The site on this DUF1653 domain-containing protein from Halomonas posed a mixed chemical problem. Its helices exposed aliphatic and aromatic side chains, bordered by charged residues and backbone groups that cost energy to strip of water.

Target sequence: MSNATVCDKHAESPSIIYGECVGCEIDELQQVYRLARDFVQAKGRYHSQHAMCDLLEHFGKPCVRPDKQGDKPHHESDLPKIWELYRHKNGTLYRVALVANQNSNRPEYPVIVNYTDDDGNTWAKTLGKFLSKMTRVGDGIW

Starting minibinder, 63 residues: NDEFADLLGFDVDVDNMTLEELTIVFIRFVYYYRYENGDPDDSDEIAEKILPIFLRFLMKKRQ

Co-folded model of the target and the binder:
Amino acid sequence: MSNATVCDKHAESPSIIYGECVGCEIDELQQVYRLARDFVQAKGRYHSQHAMCDLLEHFGKPCVRPDKQGDKPHHESDLPKIWELYRHKNGTLYRVALVANQNSNRPEYPVIVNYTDDDGNTWAKTLGKFLSKMTRVGDGIW
Amino acid sequence: NDEFADLLGFDVDVDNMTLEELTIVFIRFVYYYRYENGDPDDSDEIAEKILPIFLRFLMKKRQ
Repeated sequence: MSNATVCDKHAESPSIIYGECVGCEIDELQQVYRLARDFVQAKGRYHSQHAMCDLLEHFGKPCVRPDKQGDKPHHESDLPKIWELYRHKNGTLYRVALVANQNSNRPEYPVIVNYTDDDGNTWAKTLGKFLSKMTRVGDGIW
Repeated sequence: NDEFADLLGFDVDVDNMTLEELTIVFIRFVYYYRYENGDPDDSDEIAEKILPIFLRFLMKKRQ
């Protein structure tokens, strides 16, 4: 079955034909490789998170990007960081999975902490509510 | 043997995974290696070891 290789135009001026042609498949793979390369080559958590989000968004997956001002917190005590371990007042351990709106000072965009328990469930709280219930117990990248 | 298996301790079933699934495994693996080992200075080593393996997987998914 021919995959409708209609992309002789793809080499010069790819118009609207997509999907089954070999050139279109190669372009997608090259794009994914480029995004993966950028992710691997990113230095530090800020740039790694941006590159990861570029790759996830290529596949339509949501991703929390760091704020463009968001080299904060420099001192680690201001915001939970991805992969940090926290203990709820009830004793349960949770790991930070994502932080949305990390440096927002806008009330309509509160900082949201997404976290995961050891059963694989994912939860979310505003930053203030998260910190009222949780105590950091590890800086571990697990 | 599979290079991911050498690094992760288990095999990756490339032939039965979509491009998206492979990419998600790759993302999780890079984060595991870079951040769970607690050695962020290995970022260049990760690029040198993992990216060629991922490229090989992408070439296998070419259709």

All structures and binding outcomes here were computed predictions, and none came from an assay.

In the starting model, the binder's second helix ran from the target's Phe59 and Lys61, across Met52 and Phe39, to Arg45. Its third helix covered the target's Leu29, Tyr33, Ala36 and Val40. Each variant was built on the parent, meaning the best design up to that point, and every mutation was in the binder.

With tryptophan in place of Ile27 and aspartate in place of Glu36, the binder was predicted to bind less tightly. Ile27, in the second helix, had nestled among the target's Phe39, Met52, Leu55 and Leu56, while Glu36 had no lasting contact. The variant could not be placed reliably, perhaps because the indole was too bulky.

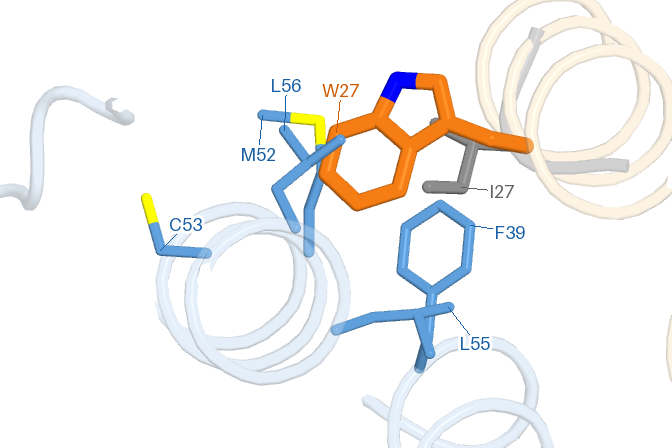
Tryptophan (new, orange) in place of Ile27 (old, gray), overlaid on the parent's pose, with target Phe39, Met52, Leu55 and Leu56 in blue. Only one of the repeated predictions is pictured each time, with dashes for its possible hydrogen bonds; the text follows the consensus of the predictions, so the two can differ.

My read on aspartate in place of Glu3 and leucine in place of Arg62 was a probable gain in predicted affinity. Position 3 stayed off the interface. Leu62, ending the third helix, met target Leu29 as arginine had, plausibly a better nonpolar match. The binder shifted, adding hydrogen bonds from its Arg34 and Ser43 to the target backbone at Ala42 and Val40, respectively. This variant became the parent.

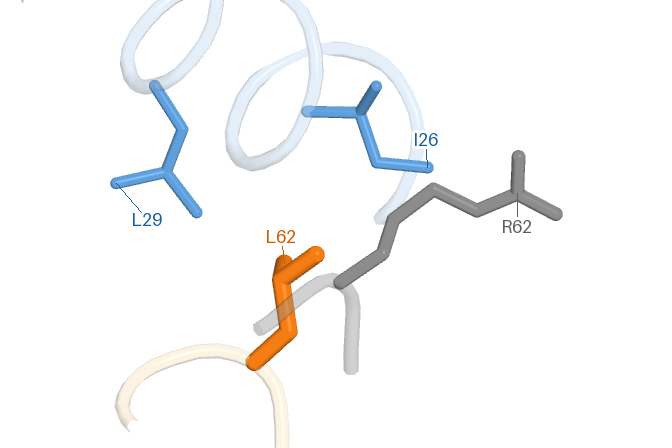
Leucine in place of Arg62, beside target Ile26 and Leu29.

Tyrosine in place of Leu19, glycine in place of Pro40 and isoleucine in place of Leu62 were expected to weaken binding greatly. Leu19 had fitted against target Glu28, Leu29, Val32 and Phe59, where a phenol may have been too large. Pro40 had grazed target Gly44, and Leu62 had covered target Leu29. No dependable complex emerged.

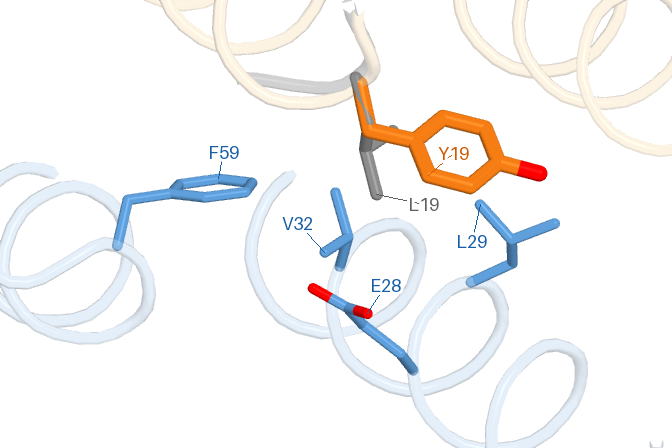
Tyrosine in place of Leu19, overlaid on the parent's pose, with target Glu28, Leu29, Val32 and Phe59.

Relative to the parent, a variant with glutamate in place of Tyr35, glutamine in place of Asn37 and phenylalanine in place of Leu58 was predicted to bind worse. Tyr35 had leaned on target Arg45, Asn37 had brushed target Pro107, and Leu58 had rested against target Leu29 and Tyr33. The new placement was too uncertain to reveal a cause.

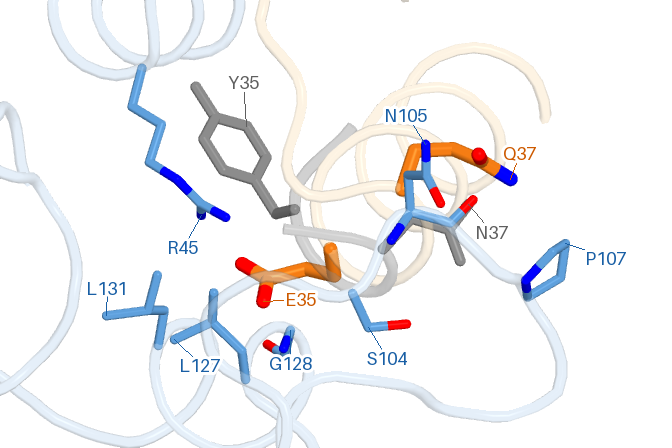
Glutamate in place of Tyr35 and glutamine in place of Asn37, overlaid on the parent's pose, with target residues including Arg45 and Pro107.

Binding was modelled for arginine in place of Glu20, histidine in place of Tyr32 and alanine in place of Phe54, which together hurt it badly. Glu20 had formed a salt bridge with target Lys61, Phe54 had covered target Val32 and Ala36, and Tyr32 had no regular partner. No trustworthy pose remained, and charge repulsion and lost nonpolar packing were both plausible reasons.

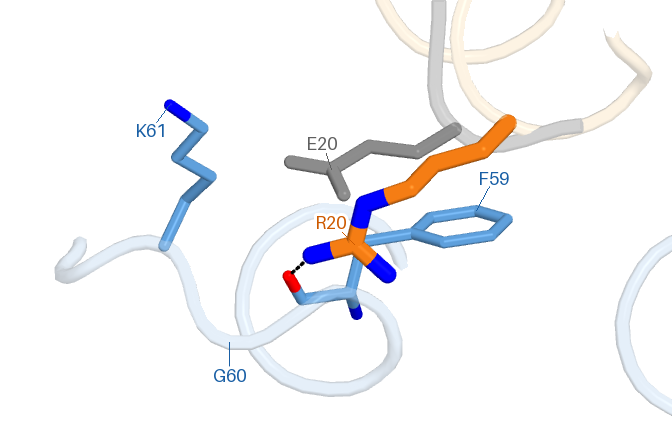
Arginine in place of Glu20, near target Phe59, Gly60 and Lys61.

With tyrosine in place of Phe26, leucine in place of Ile27 and histidine in place of Tyr35, the binder was predicted to bind far less tightly, and its position became uncertain. Phe26 had contacted target Ala36 and Val40, Ile27 the patch around target Met52, and Tyr35 target Arg45. A buried hydroxyl or altered branching may have spoiled the second helix's fit.

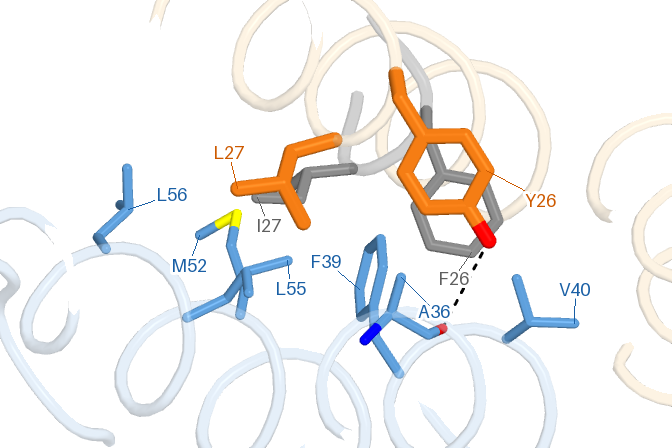
Leucine in place of Ile27 and tyrosine in place of Phe26, with target Ala36, Phe39, Val40, Met52, Leu55 and Leu56.

I read glutamine in place of Glu20 and threonine in place of Val30 as a probable loss in computed affinity. Gln20 still lay against target Phe59 and Lys61 but lacked the charge for a salt bridge. Thr30 kept valine's contact with target Phe39 while bringing a hydroxyl to a nonpolar surface. Either could have been costly, and the binder also moved, breaking its Ser43 hydrogen bond to target Val40.

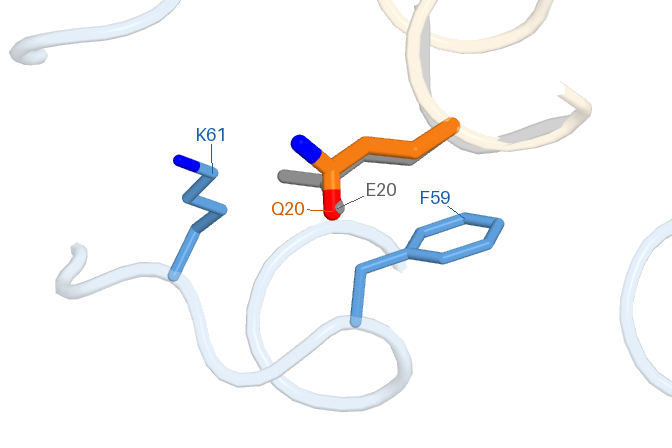
Glutamine in place of Glu20, with the parent overlaid on the new pose, beside target Phe59 and Lys61.

Aspartate in place of Tyr35 and glutamate in place of Pro40 were expected to improve binding. Position 35 traded packing against target Arg45 for a glancing contact with target Lys89, and loop position 40 left target Gly44. As the pose shifted, the binder's Arg34 lost hydrogen bonds to target Ala42 and Ser48. These contacts did not explain the gain. Both mutations were carried forward.

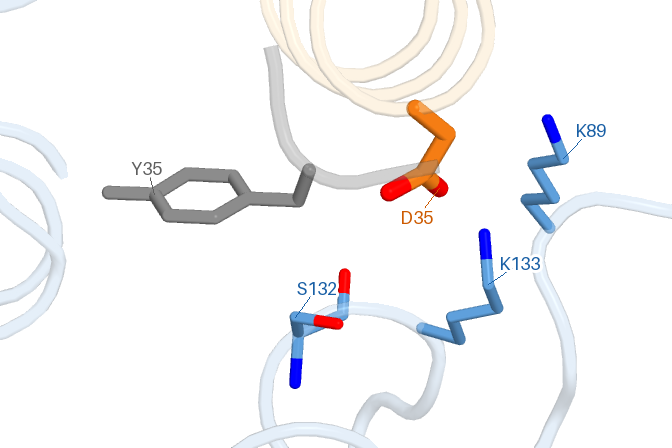
Aspartate in place of Tyr35, with the parent overlaid on the new pose, near target Lys89, Ser132 and Lys133.

Compared with this parent, tryptophan in place of Arg28, methionine in place of Arg34 and valine in place of Leu51 gave far worse predicted binding and no reliable pose. Arg28 had only skimmed target Trp142. Methionine could not reproduce arginine's hydrogen bond to the target's Val40 backbone, and valine may have been too short to span target Tyr33, Ala36 and Arg37 as Leu51 had.

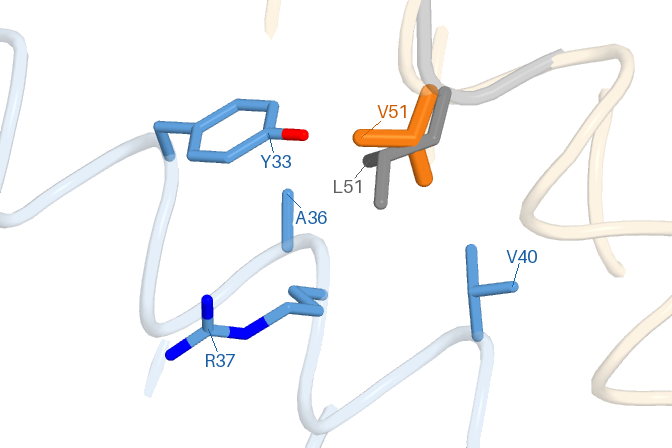
Valine in place of Leu51, overlaid on the parent's pose, with target Tyr33, Ala36, Arg37 and Val40.

Binding was computed for aspartate in place of Glu20, valine in place of Tyr32 and glutamate in place of Asp35, which hurt it severely. Asp20 kept the salt bridge to target Lys61, position 32 stayed out of contact, and position 35 left target Lys89. The binder's Leu62 lost target Ile26, while its Arg34 regained target Ser48. Such modest changes did not account for the drop.

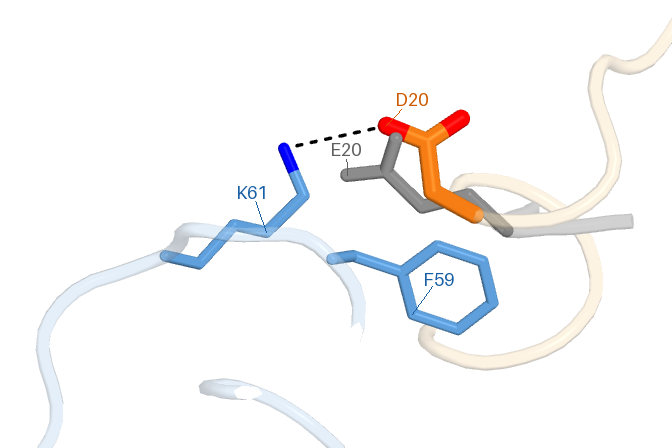
Aspartate in place of Glu20, beside target Phe59 and Lys61.

With glutamate in place of Arg28, isoleucine in place of Phe29 and serine in place of Ile46, the binder was predicted to hold less tightly. None of the new residues engaged the target, whereas Arg28 had grazed its Trp142 and Ile46 had covered its Val40. Losing that third-helix cover may have mattered, although the binder's Leu51 now reached the same valine.

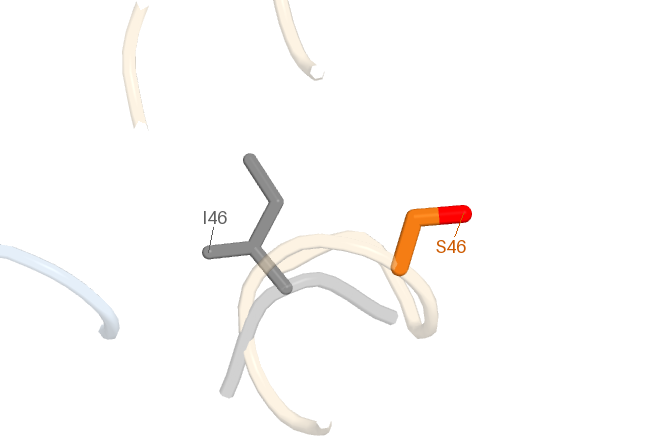
Serine in place of Ile46, with the parent overlaid on the new pose and no target residue close enough to draw.

My read on alanine in place of Arg28, lysine in place of Arg34 and glutamate in place of Asp39 was a likely loss in predicted affinity. Lys34 hydrogen-bonded to the target backbone at Phe39, Val40 and Ala42, where arginine had reached only Val40. Glu39 picked up target Gly44. Position 28 lost its faint contact with target Trp142, and the binder's Leu51 exchanged target Ala36 for Val40. The contacts gave no clear reason for the loss.

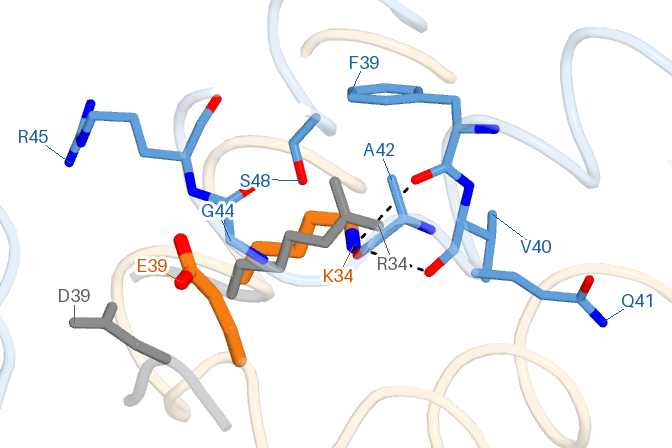
Lysine in place of Arg34 and glutamate in place of Asp39, with the parent overlaid on the new pose, near target Phe39, Val40, Ala42, Gly44 and Ser48.

Methionine in place of both Ser43 and Leu58 was expected to weaken binding. Ser43 had touched target Gln41 and hydrogen-bonded to the target's Ala42 backbone, whereas Met43 merely brushed target Val40, so the lost polar contact was one possible cause. Met58 kept target Leu29 and Tyr33 and added Val32, which the binder's Leu19 gave up.

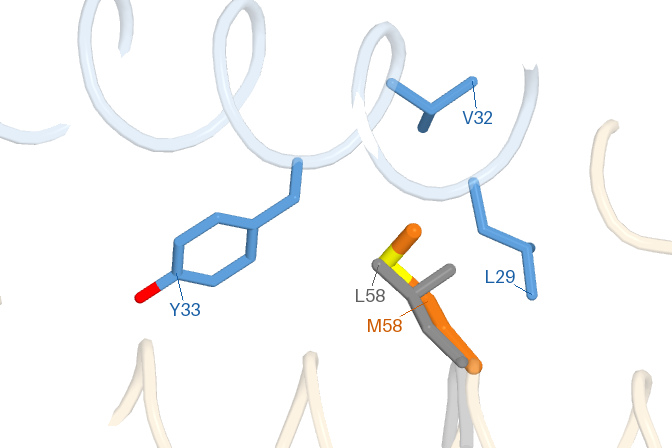
Methionine in place of Leu58, with the parent overlaid on the new pose, beside target Leu29, Val32 and Tyr33.

Relative to the parent, a variant with serine in place of Asn1, lysine in place of Arg34 and phenylalanine in place of Asp35 was predicted to bind better. Position 1 remained free. In a shifted pose, Lys34 kept arginine's bond to the target's Val40 backbone and added the Phe39 and Ala42 backbones and Ser48. An ammonium group suits the exposed carbonyls at a helix end. Phe35 lay against target Arg45 and Ser48, where aspartate had made no contact. Since lysine had also appeared in a losing variant, any benefit seemed to depend on the accompanying mutations. All three were kept.

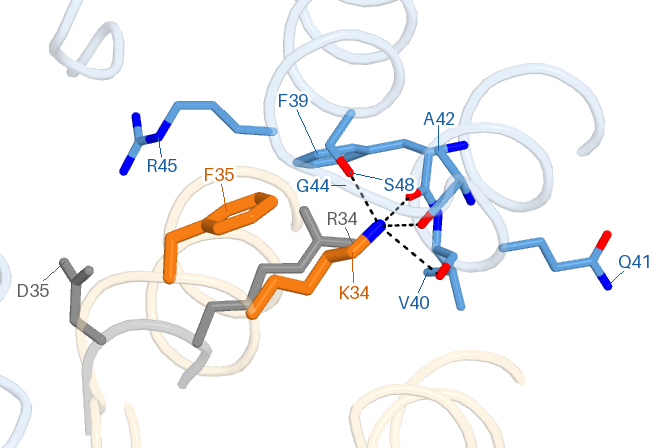
Lysine in place of Arg34 and phenylalanine in place of Asp35, with the parent overlaid on the new pose, near target Phe39, Val40, Ala42, Arg45 and Ser48.

Binding was modelled for alanine in place of Pro52, lysine in place of Leu55 and leucine in place of Met59, which together helped it. The pose moved, but Lys55 rested on target Tyr33 as leucine had, and positions 52 and 59 stayed off the interface. The contacts left the gain unexplained, though removing a proline may have steadied the third helix. This became the parent.

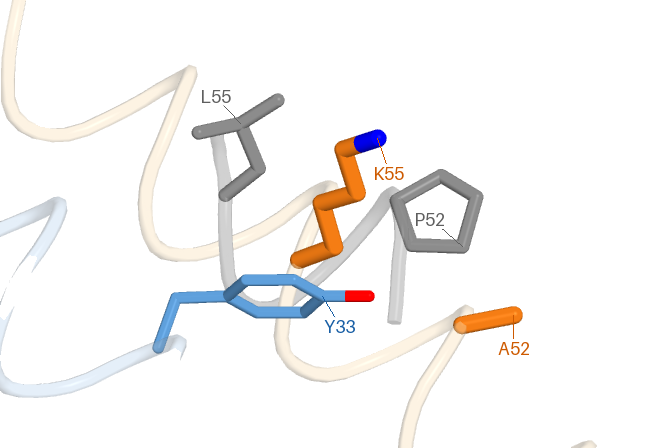
Lysine in place of Leu55 and alanine in place of Pro52, with target Tyr33.

With glycine in place of Asp42 and glutamine in place of Ala47, the binder was predicted to bind about as tightly as the parent. Position 42 had no partner either way. Gln47 packed against target Val40, which alanine had hardly reached, and bonded to its backbone. However, the binder shifted and its Phe26, Glu48 and Leu51 each lost some packing, possibly cancelling the benefit. The parent was retained.

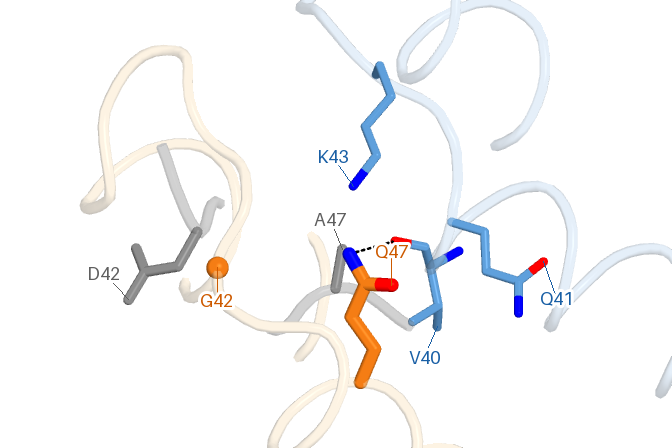
Glutamine in place of Ala47 and glycine in place of Asp42, near target Val40, Gln41 and Lys43.

I read isoleucine in place of Arg28, arginine in place of Lys34 and lysine in place of Glu48 as a probable loss in modelled affinity. Position 28 stayed clear of the target. In the altered pose, Arg34 kept backbone bonds to target Phe39 and Val40 but lost Ala42 and Ser48, and Lys48 scarcely reached target Val40, which glutamate had covered. Either change could have contributed.

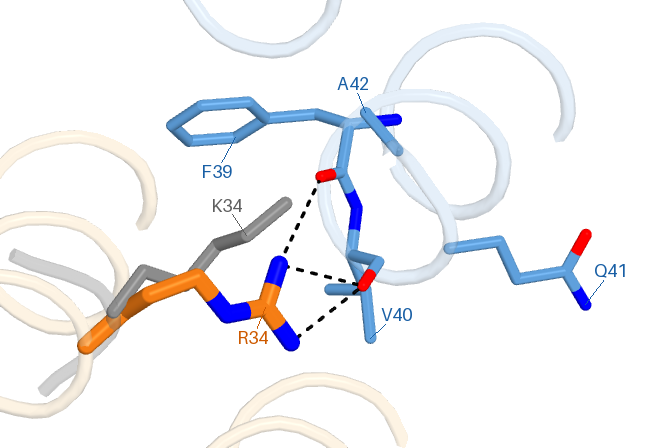
Arginine in place of Lys34, with the parent overlaid on the new pose, beside target Phe39, Val40, Gln41 and Ala42.

The best design overall carried Ser1, Asp3, Lys34, Phe35, Glu40, Ala52, Lys55, Leu59 and Leu62. It was predicted to bind far better than the start, with a confidently modelled interface.

Final sequence: SDDFADLLGFDVDVDNMTLEELTIVFIRFVYYYKFENGDEDDSDEIAEKILAIFKRFLLKKLQ

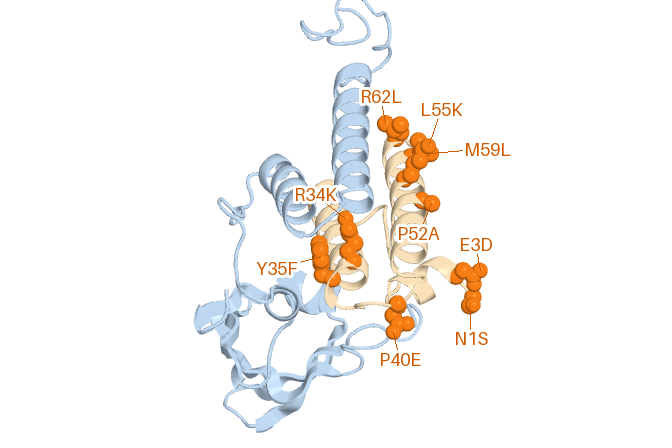
The final complex, with the target pale blue, the binder pale orange and side chains that differ from the start as orange spheres.

The predictions favored a nonpolar binder face over the target's helices: aliphatic Leu19, Ile27, Val30, Leu51, Leu58 and Leu62, with aromatic Phe26, Tyr31 and Phe54. At one edge they favored the binder's Glu20 opposite target Lys61. At the other they favored its Lys34, bonding to the target backbone around Val40, in combination with its Phe35 against target Arg45. A third helix without proline was also part of a favored variant. The changes to avoid were added bulk at binder positions 19 and 27, smaller side chains at 46, 51 and 54, hydroxyls at 26 and 30, replacement of Glu20, and loss of the hydrogen-bond donor at 34. Because mutations always came in groups, each of these preferences remained an inference.